# Changing a nanobody's interface with PyrR

An arginine on a strand of the bacterial bifunctional protein PyrR offers a binder two surfaces: a long, charged side chain and a backbone open to hydrogen bonding. The starting nanobody meets both with its CDR3. Its CDR1 and CDR2 lie against a target helix bearing a glutamine, an isoleucine and lysines, while framework residues reach the target's N-terminal strand. All structures and binding effects described here are computed predictions, not measurements.

Target sequence: MENKILSSVQIKKILEKLSDQVIKEMGDNIVVIGIKRRGAILAKRIKAILDKKTSHSIDSGSLDITLYRDDFSAIGSHPVVSGSELMFDIDDRKILLVDDVLYTGRTVRAAIDQIIDYGRPRLIRLFVLVDRTNCRELPIQPDYTGIRTIVGKNQVVEVRLKEVDGTEDVVIKQKK

Starting nanobody: EVQLVESGGGLVQAGGSLRLSCVASGITIADDIMAWYRQPPGNERDWVATILDEDTNYADSVKGRFTVSRDNAKNTLYLQMNSLEPEDTATYYCWDNEGDIWGQGTLVTVSS

Predicted complex (target, then binder):
Amino acid sequence: MENKILSSVQIKKILEKLSDQVIKEMGDNIVVIGIKRRGAILAKRIKAILDKKTSHSIDSGSLDITLYRDDFSAIGSHPVVSGSELMFDIDDRKILLVDDVLYTGRTVRAAIDQIIDYGRPRLIRLFVLVDRTNCRELPIQPDYTGIRTIVGKNQVVEVRLKEVDGTEDVVIKQKK
Amino acid sequence: EVQLVESGGGLVQAGGSLRLSCVASGITIADDIMAWYRQPPGNERDWVATILDEDTNYADSVKGRFTVSRDNAKNTLYLQMNSLEPEDTATYYCWDNEGDIWGQGTLVTVSS
Repeated sequence: MENKILSSVQIKKILEKLSDQVIKEMGDNIVVIGIKRRGAILAKRIKAILDKKTSHSIDSGSLDITLYRDDFSAIGSHPVVSGSELMFDIDDRKILLVDDVLYTGRTVRAAIDQIIDYGRPRLIRLFVLVDRTNCRELPIQPDYTGIRTIVGKNQVVEVRLKEVDGTEDVVIKQKK
Repeated sequence: EVQLVESGGGLVQAGGSLRLSCVASGITIADDIMAWYRQPPGNERDWVATILDEDTNYADSVKGRFTVSRDNAKNTLYLQMNSLEPEDTATYYCWDNEGDIWGQGTLVTVSS
């Protein structure tokens, strides 16, 4: 059994409202960085909205934190090739970090570690589409939230995005 | 002080209807994501319905029977519950997403 708690129309409205709030609070001299996979898709959408609202091109990029965490002991010999795409200088920049679901906070910690390895941003603010409020294992909170949820111990939250999933919604479903 | 206050619960026979109200104070709910949750006796809170502007979503178990709406002038969220069944018995909670604020709940009991 799955219950759709957000539709595609509602996701779009959330990202529009977020973009207005981001411009008001962070200005339009920002960088949008998404955590792969679905955070990166959301970041691209947010960039497109910001480009329209500000009438110029906002820098955006993506992070692949899976390979980064697994290879810490081999970093000295790690190839230059990574799944992360940051084609701009992040020093003294205001970063909007984007992910789909905030669960334990461990993914966000890894992303922040990777960003700090690339440079010294002025600040990092976190947006998540879904905050599972009862699941934190680290002292990490989002600065911007799409929807907050409380889910049971036998339930999971999934964000599905058309670009990678073929359908688009946020669902709560039973865990097996 | 931000508050959500639910009302309209009570005892109703199966097949009956109830309308729940959730009056917000200290915040304006017009642009917020609002939701109804319910907690059946001895169970966890379950999501029931979500509203953002005019767009609504419902749990499969209530779809076609329940309608969420809001009156922005009264700063009030509603849940119209029709064709009530004994399994709809629960404490119903209003919830504001932006503030992460819960109401106190209102008990609905559906007798067979």

Numbering is sequential along each chain and follows no antibody scheme.

## T56L+N97T

Checked in silico, T56L+N97T looks like a downgrade from the starting design. In CDR3, Asn97 hydrogen-bonds to the backbone of target Gly146 and Arg148 and rests against Ile147, whereas Thr56 in CDR2 only grazes target Gln10. The mutant cannot be placed reliably on the target. Threonine may be too short to replace the amide's hydrogen bonds, but the two changes are not separated here. Neither is kept.

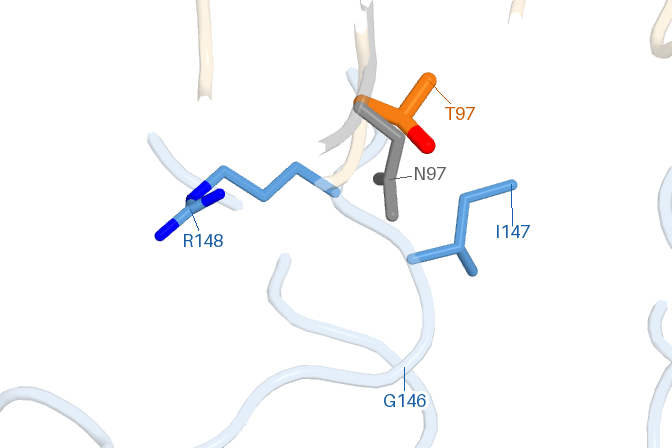
N97T beside target Gly146, Ile147 and Arg148, with the old side chain in gray, the new one in orange and target residues in blue. Dashes in these pictures mark polar contacts in a single prediction; some don't hold up in repeat predictions, and the text doesn't count them.

## E98Y+D100Y

Once E98Y+D100Y is made, the binder is predicted to grip the target about as tightly as the starting design does. In CDR3, Glu98 uses its backbone to hydrogen-bond to target Arg148, while Tyr98 merely brushes that residue and others, including Ile14 and Lys17. Tyr100 lies against target Arg148, as Asp100 does, and also reaches Thr133. The added surface may simply offset the lost bond. The starting design stays.

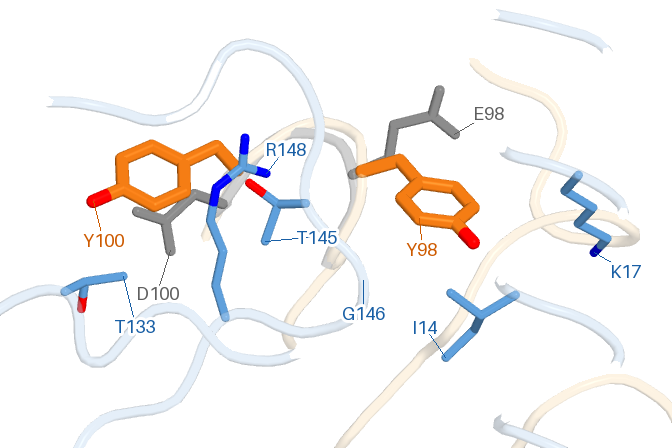
E98Y+D100Y with target Ile14, Lys17, Thr133, Thr145, Gly146 and Arg148.

## I33S

The I33S mutant is predicted to bind far less avidly than the starting design. Ile33 in CDR1 makes a hydrophobic contact with Ile14 on the target helix, and with serine there, no dependable complex emerges. A small hydroxyl side chain probably leaves this nonpolar surface poorly covered. Ile33 stays.

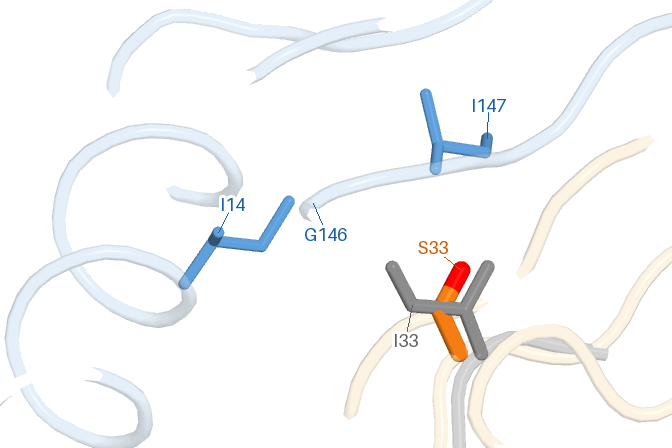
I33S near target Ile14, Gly146 and Ile147.

## N57Y

The computed outcome of N57Y is a large loss of binding. Asn57 in CDR2 hydrogen-bonds to target Gln10, a natural pairing because both amides can donate and accept. The mutant's placement is too uncertain to assign contacts, but a tyrosine ring may be too bulky to preserve that geometry. The change is dropped.

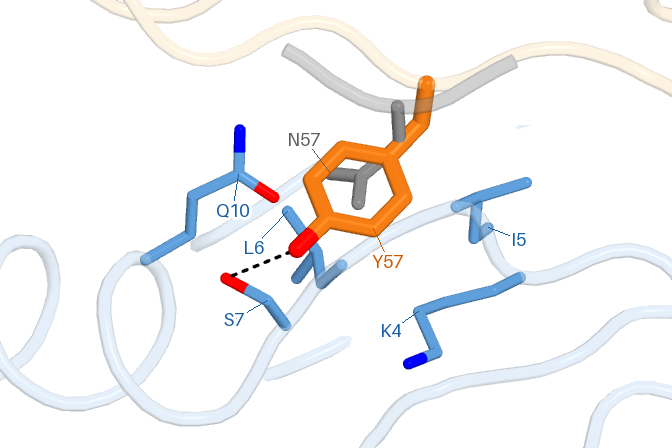
N57Y with target Lys4, Ile5, Leu6, Ser7 and Gln10.

## A59S

In silico, A59S looks like a wash. Ala59 in CDR2 makes only glancing contact with Asn3 on the target's N-terminal strand, and Ser59 does the same. The added hydroxyl appears to find no partner at this edge of the interface. The starting design remains the best design so far.

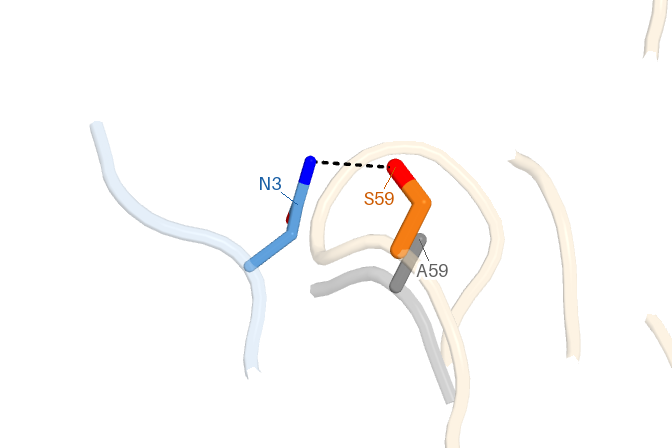
A59S next to target Asn3.

## D55E+E98D

With D55E+E98D made, the binder is expected to grip the target more tightly than the starting design does. In CDR2, Glu55 keeps the packing and backbone hydrogen bond that Asp55 has with target Gln10, but trades a salt bridge with Lys13 for a hydrogen bond to Ser7. In CDR3, Asp98 retains the backbone hydrogen bond to target Arg148 and adds a salt bridge with Lys17.

Both changes preserve charge while altering reach by one methylene group, which seems to bring the carboxylates to different partners. Their separate contributions are unknown, and both are carried forward.

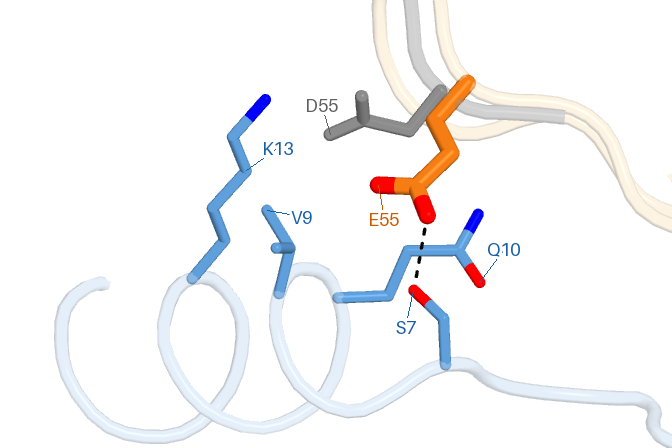
D55E among target Ser7, Val9, Gln10 and Lys13.

## N97S+D100W

The N97S+D100W mutant is predicted to bind less avidly than the best design so far. Ser97 still hydrogen-bonds with target Arg148, but lacks the asparagine's bond to Gly146 and its contact with Ile147. Trp100 keeps the contact with target Arg148 and extends to Thr133. Elsewhere, binder Ile33 gains contact with target Ile147, and binder Trp95 bonds to the Arg148 backbone. The losses at position 97 may outweigh these additions, though the bulky Trp100 could also carry a cost. Neither change is kept.

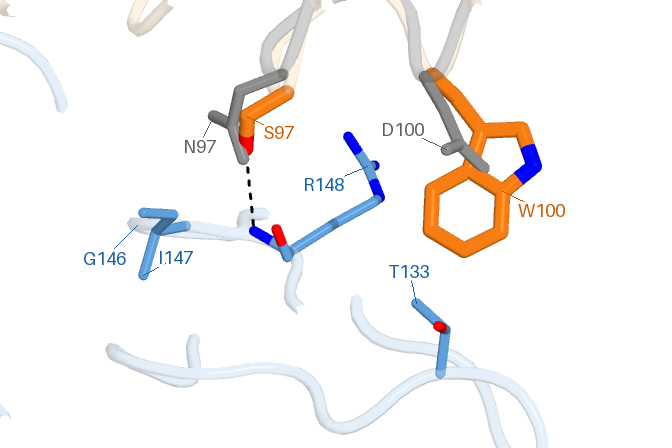
N97S+D100W with target Thr133, Gly146, Ile147 and Arg148.

## L52R+D100F

The modelled outcome of L52R+D100F is a large loss of binding. Before the changes, Leu52 in CDR2 rests against target Gln10 and Lys13, and Asp100 against target Arg148. Afterward, no binding arrangement is credible. Arginine would bring bulk and positive charge close to the lysines of the helix, a plausible penalty, although Phe100 may contribute too. Both are discarded.

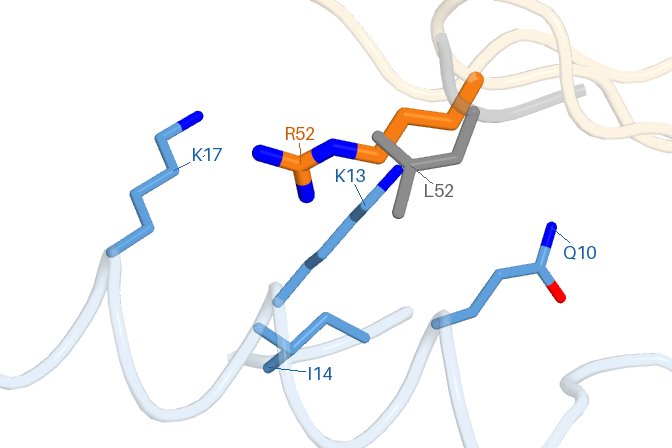
L52R beside target Gln10, Lys13, Ile14 and Lys17.

## I33L

Checked computationally, I33L looks like a major upgrade. Where Ile33 contacts Ile14 on the target helix, Leu33 contacts Ile147 on the strand, and binder Thr50 gains a hydrogen bond to the backbone of target Ile5. Leucine is the same size as isoleucine but branches one carbon farther out. Together with the serine result, this suggests that both hydrophobicity and shape matter here. I33L joins D55E+E98D in the best design so far.

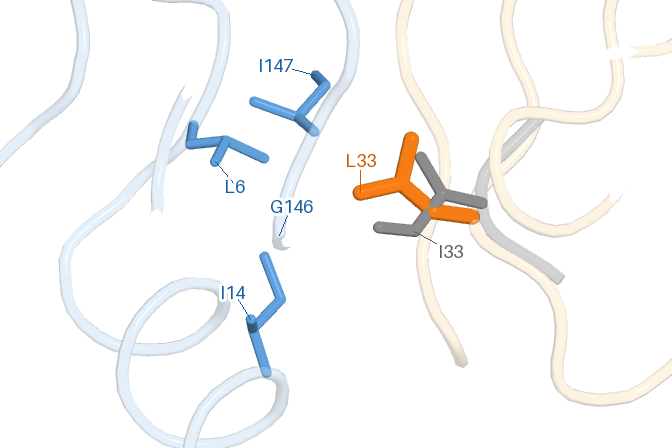
I33L among target Leu6, Ile14, Gly146 and Ile147.

## D32Y

Once D32Y is made, the binder is predicted to hold the target far more loosely than the best design so far does. Asp32 in CDR1 only skims target Lys17, yet the mutant has no well-defined position on the target. So light a contact does not explain the size of the loss, though attraction between the acid and the lysine may play a part. Asp32 stays.

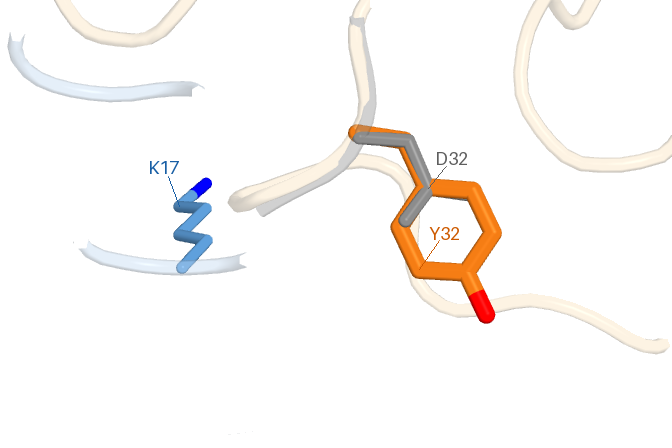
D32Y next to target Lys17.

## L52I

The L52I mutant is expected to bind much less avidly than the best design so far. Leu52 in CDR2 now lies against target Gln10, and its isomer yields no trustworthy complex. Size and hydrophobicity hardly differ, so shape is the likely cause: a branch next to the backbone may fit poorly against the helix or disturb the loop. Leucine is retained.

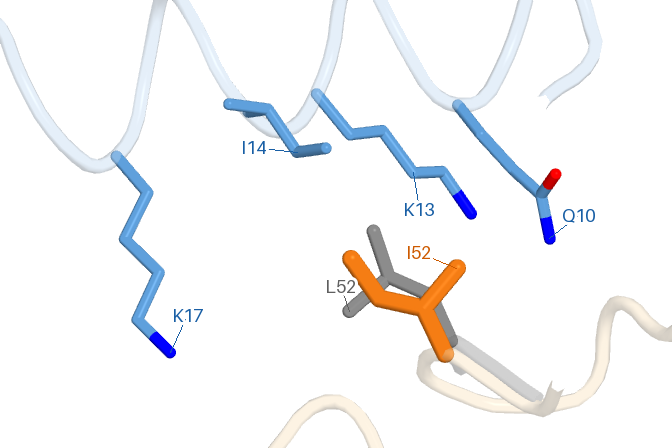
L52I with target Gln10, Lys13, Ile14 and Lys17.

## A59T+N97D

The predicted outcome of A59T+N97D is a large loss of binding. Ala59 scarcely meets target Asn3, whereas Asn97 engages target Gly146, Ile147 and Arg148. The mutant's contacts cannot be read with confidence. Aspartate has the shape of asparagine but lacks its side-chain hydrogen-bond donor, so it would be a poor partner for backbone carbonyls. A cost from Thr59 cannot be excluded, and neither change is kept.

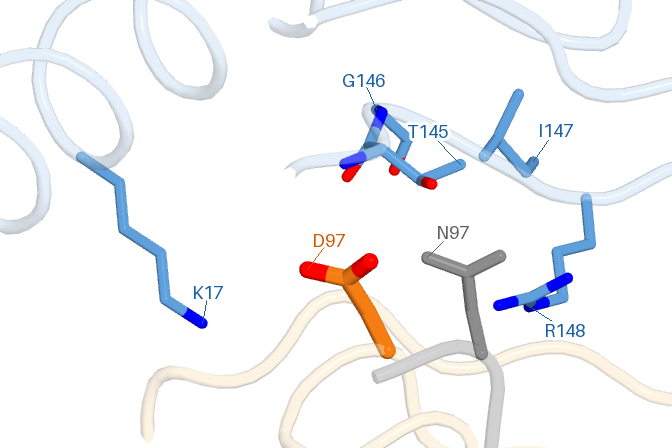
N97D near target Lys17, Thr145, Gly146, Ile147 and Arg148.

## L52Q

In silico, L52Q looks like a downgrade. Gln52 sits against target Gln10 as leucine does, but binder Thr50 loses its hydrogen bond to the target Ile5 backbone, and binder Glu55 loses its bond to target Ser7. The polar replacement may shift how CDR2 settles, affecting residues beyond the one changed. Leu52 stays.

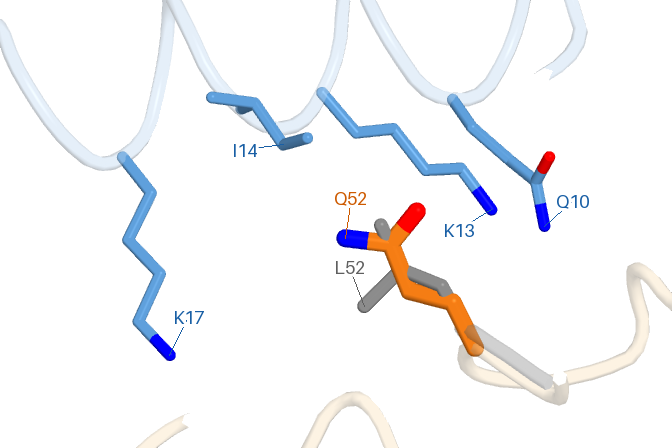
L52Q beside target Gln10, Lys13, Ile14 and Lys17.

## D100P

With D100P in place, the binder is predicted to grip the target more tightly than the best design so far does. Pro100 rests against target Arg148, as Asp100 does, and the hydrogen bond from binder Thr50 to the target Ile5 backbone disappears. These contacts do not account for the gain. Proline restricts the backbone and may hold CDR3 in a suitable shape. D100P is carried forward with I33L+D55E+E98D.

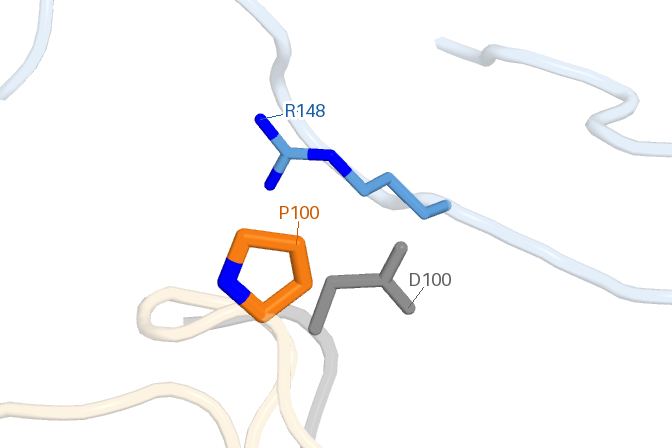
D100P next to target Arg148.

## L52A

The L52A mutant is expected to bind less avidly than the best design so far. In that design, Leu52 contacts both Gln10 and Ile14 of the target. Ala52 hardly reaches Gln10, and neighbouring binder Asp53 loses its salt bridge with target Lys13. A methyl group seems too small to seat this part of CDR2 on the helix. The change is dropped.

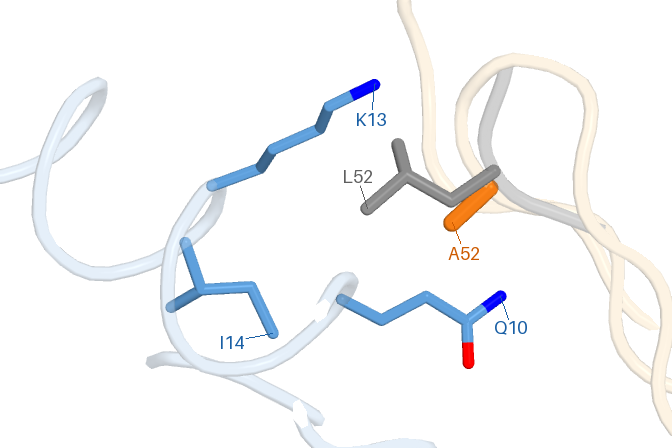
L52A with target Gln10, Lys13 and Ile14.

## T50H+P100E

The computed outcome of T50H+P100E is a large loss of binding. Thr50 in CDR2 lightly touches target Ile5 and Leu6, while His50 presses against Ile5 and Ile147 and bonds to the Ile5 backbone. Glu100 keeps proline's contact with target Arg148 and adds a salt bridge. Meanwhile, binder Asn57 loses its own hydrogen bond to the Ile5 backbone.

The new contacts look favorable and do not explain the result. Histidine may crowd the interface, removing proline may loosen CDR3, or both. Neither change is kept.

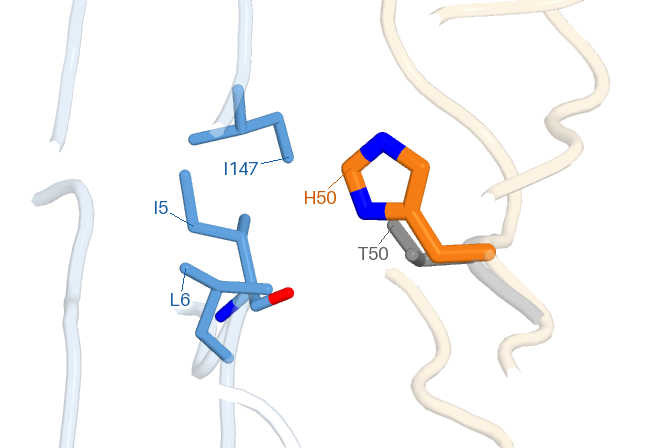
T50H near target Ile5, Leu6 and Ile147.

## The resulting design

The best design overall is I33L+D55E+E98D+D100P. It is predicted to bind far better than the starting nanobody, and its interface is modelled with confidence.

Final nanobody: EVQLVESGGGLVQAGGSLRLSCVASGITIADDLMAWYRQPPGNERDWVATILDEETNYADSVKGRFTVSRDNAKNTLYLQMNSLEPEDTATYYCWDNDGPIWGQGTLVTVSS

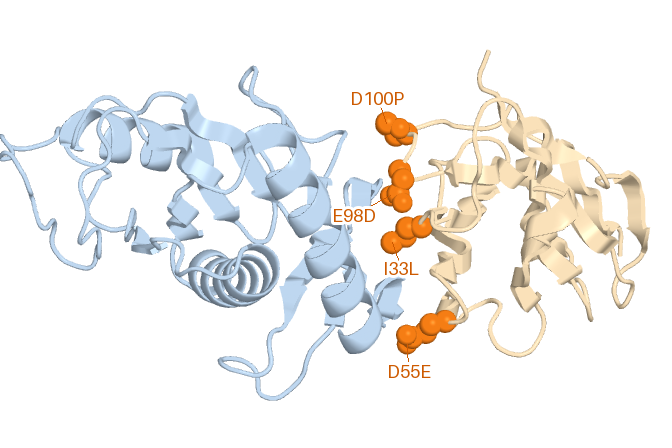
The whole final complex, with the target in pale blue, the binder in pale orange and the side chains of I33L+D55E+E98D+D100P as orange spheres.

## What this target wants from a binder

The predictions favor closely fitted hydrophobic side chains at binder positions 33 and 52. In the final model, Leu33 spans target Ile14 and Ile147, and Leu52 covers target Gln10 and Ile14. Leucine is the preferred residue among those tried at both positions, and even isoleucine fares far worse.

Along the target's strands, the predictions favor compact amides that can hydrogen-bond to backbone. Binder Asn97 serves target Gly146 and Arg148, and every mutant replacing it does worse, although each carries a second change. Binder Asn57 links the target Ile5 backbone with Gln10. The binder's aromatic residues also line this surface, with Trp47 on target Asn3 and Ile5, Trp95 on Arg148, Tyr37 at Thr149 and Trp102 on Ile150, but no mutant tests them.

Around the target helix, the favored design places acids within reach of polar partners: binder Asp32 and Asp98 at target Lys17, Asp53 at Lys13, and Glu55 at Ser7 and Gln10. At binder position 100, beside target Arg148, proline is favored over aspartate despite having no charge.

The predictions argue against serine at binder position 33, tyrosine at 32 or 57, and a smaller, polar or differently branched residue at 52. Arginine at 52 and histidine at 50 are also suspect, though each appears only in a paired change. Extra contacts alone do not ensure better predicted binding at this site, where the gains come from modest changes in side-chain reach, branching and perhaps loop rigidity.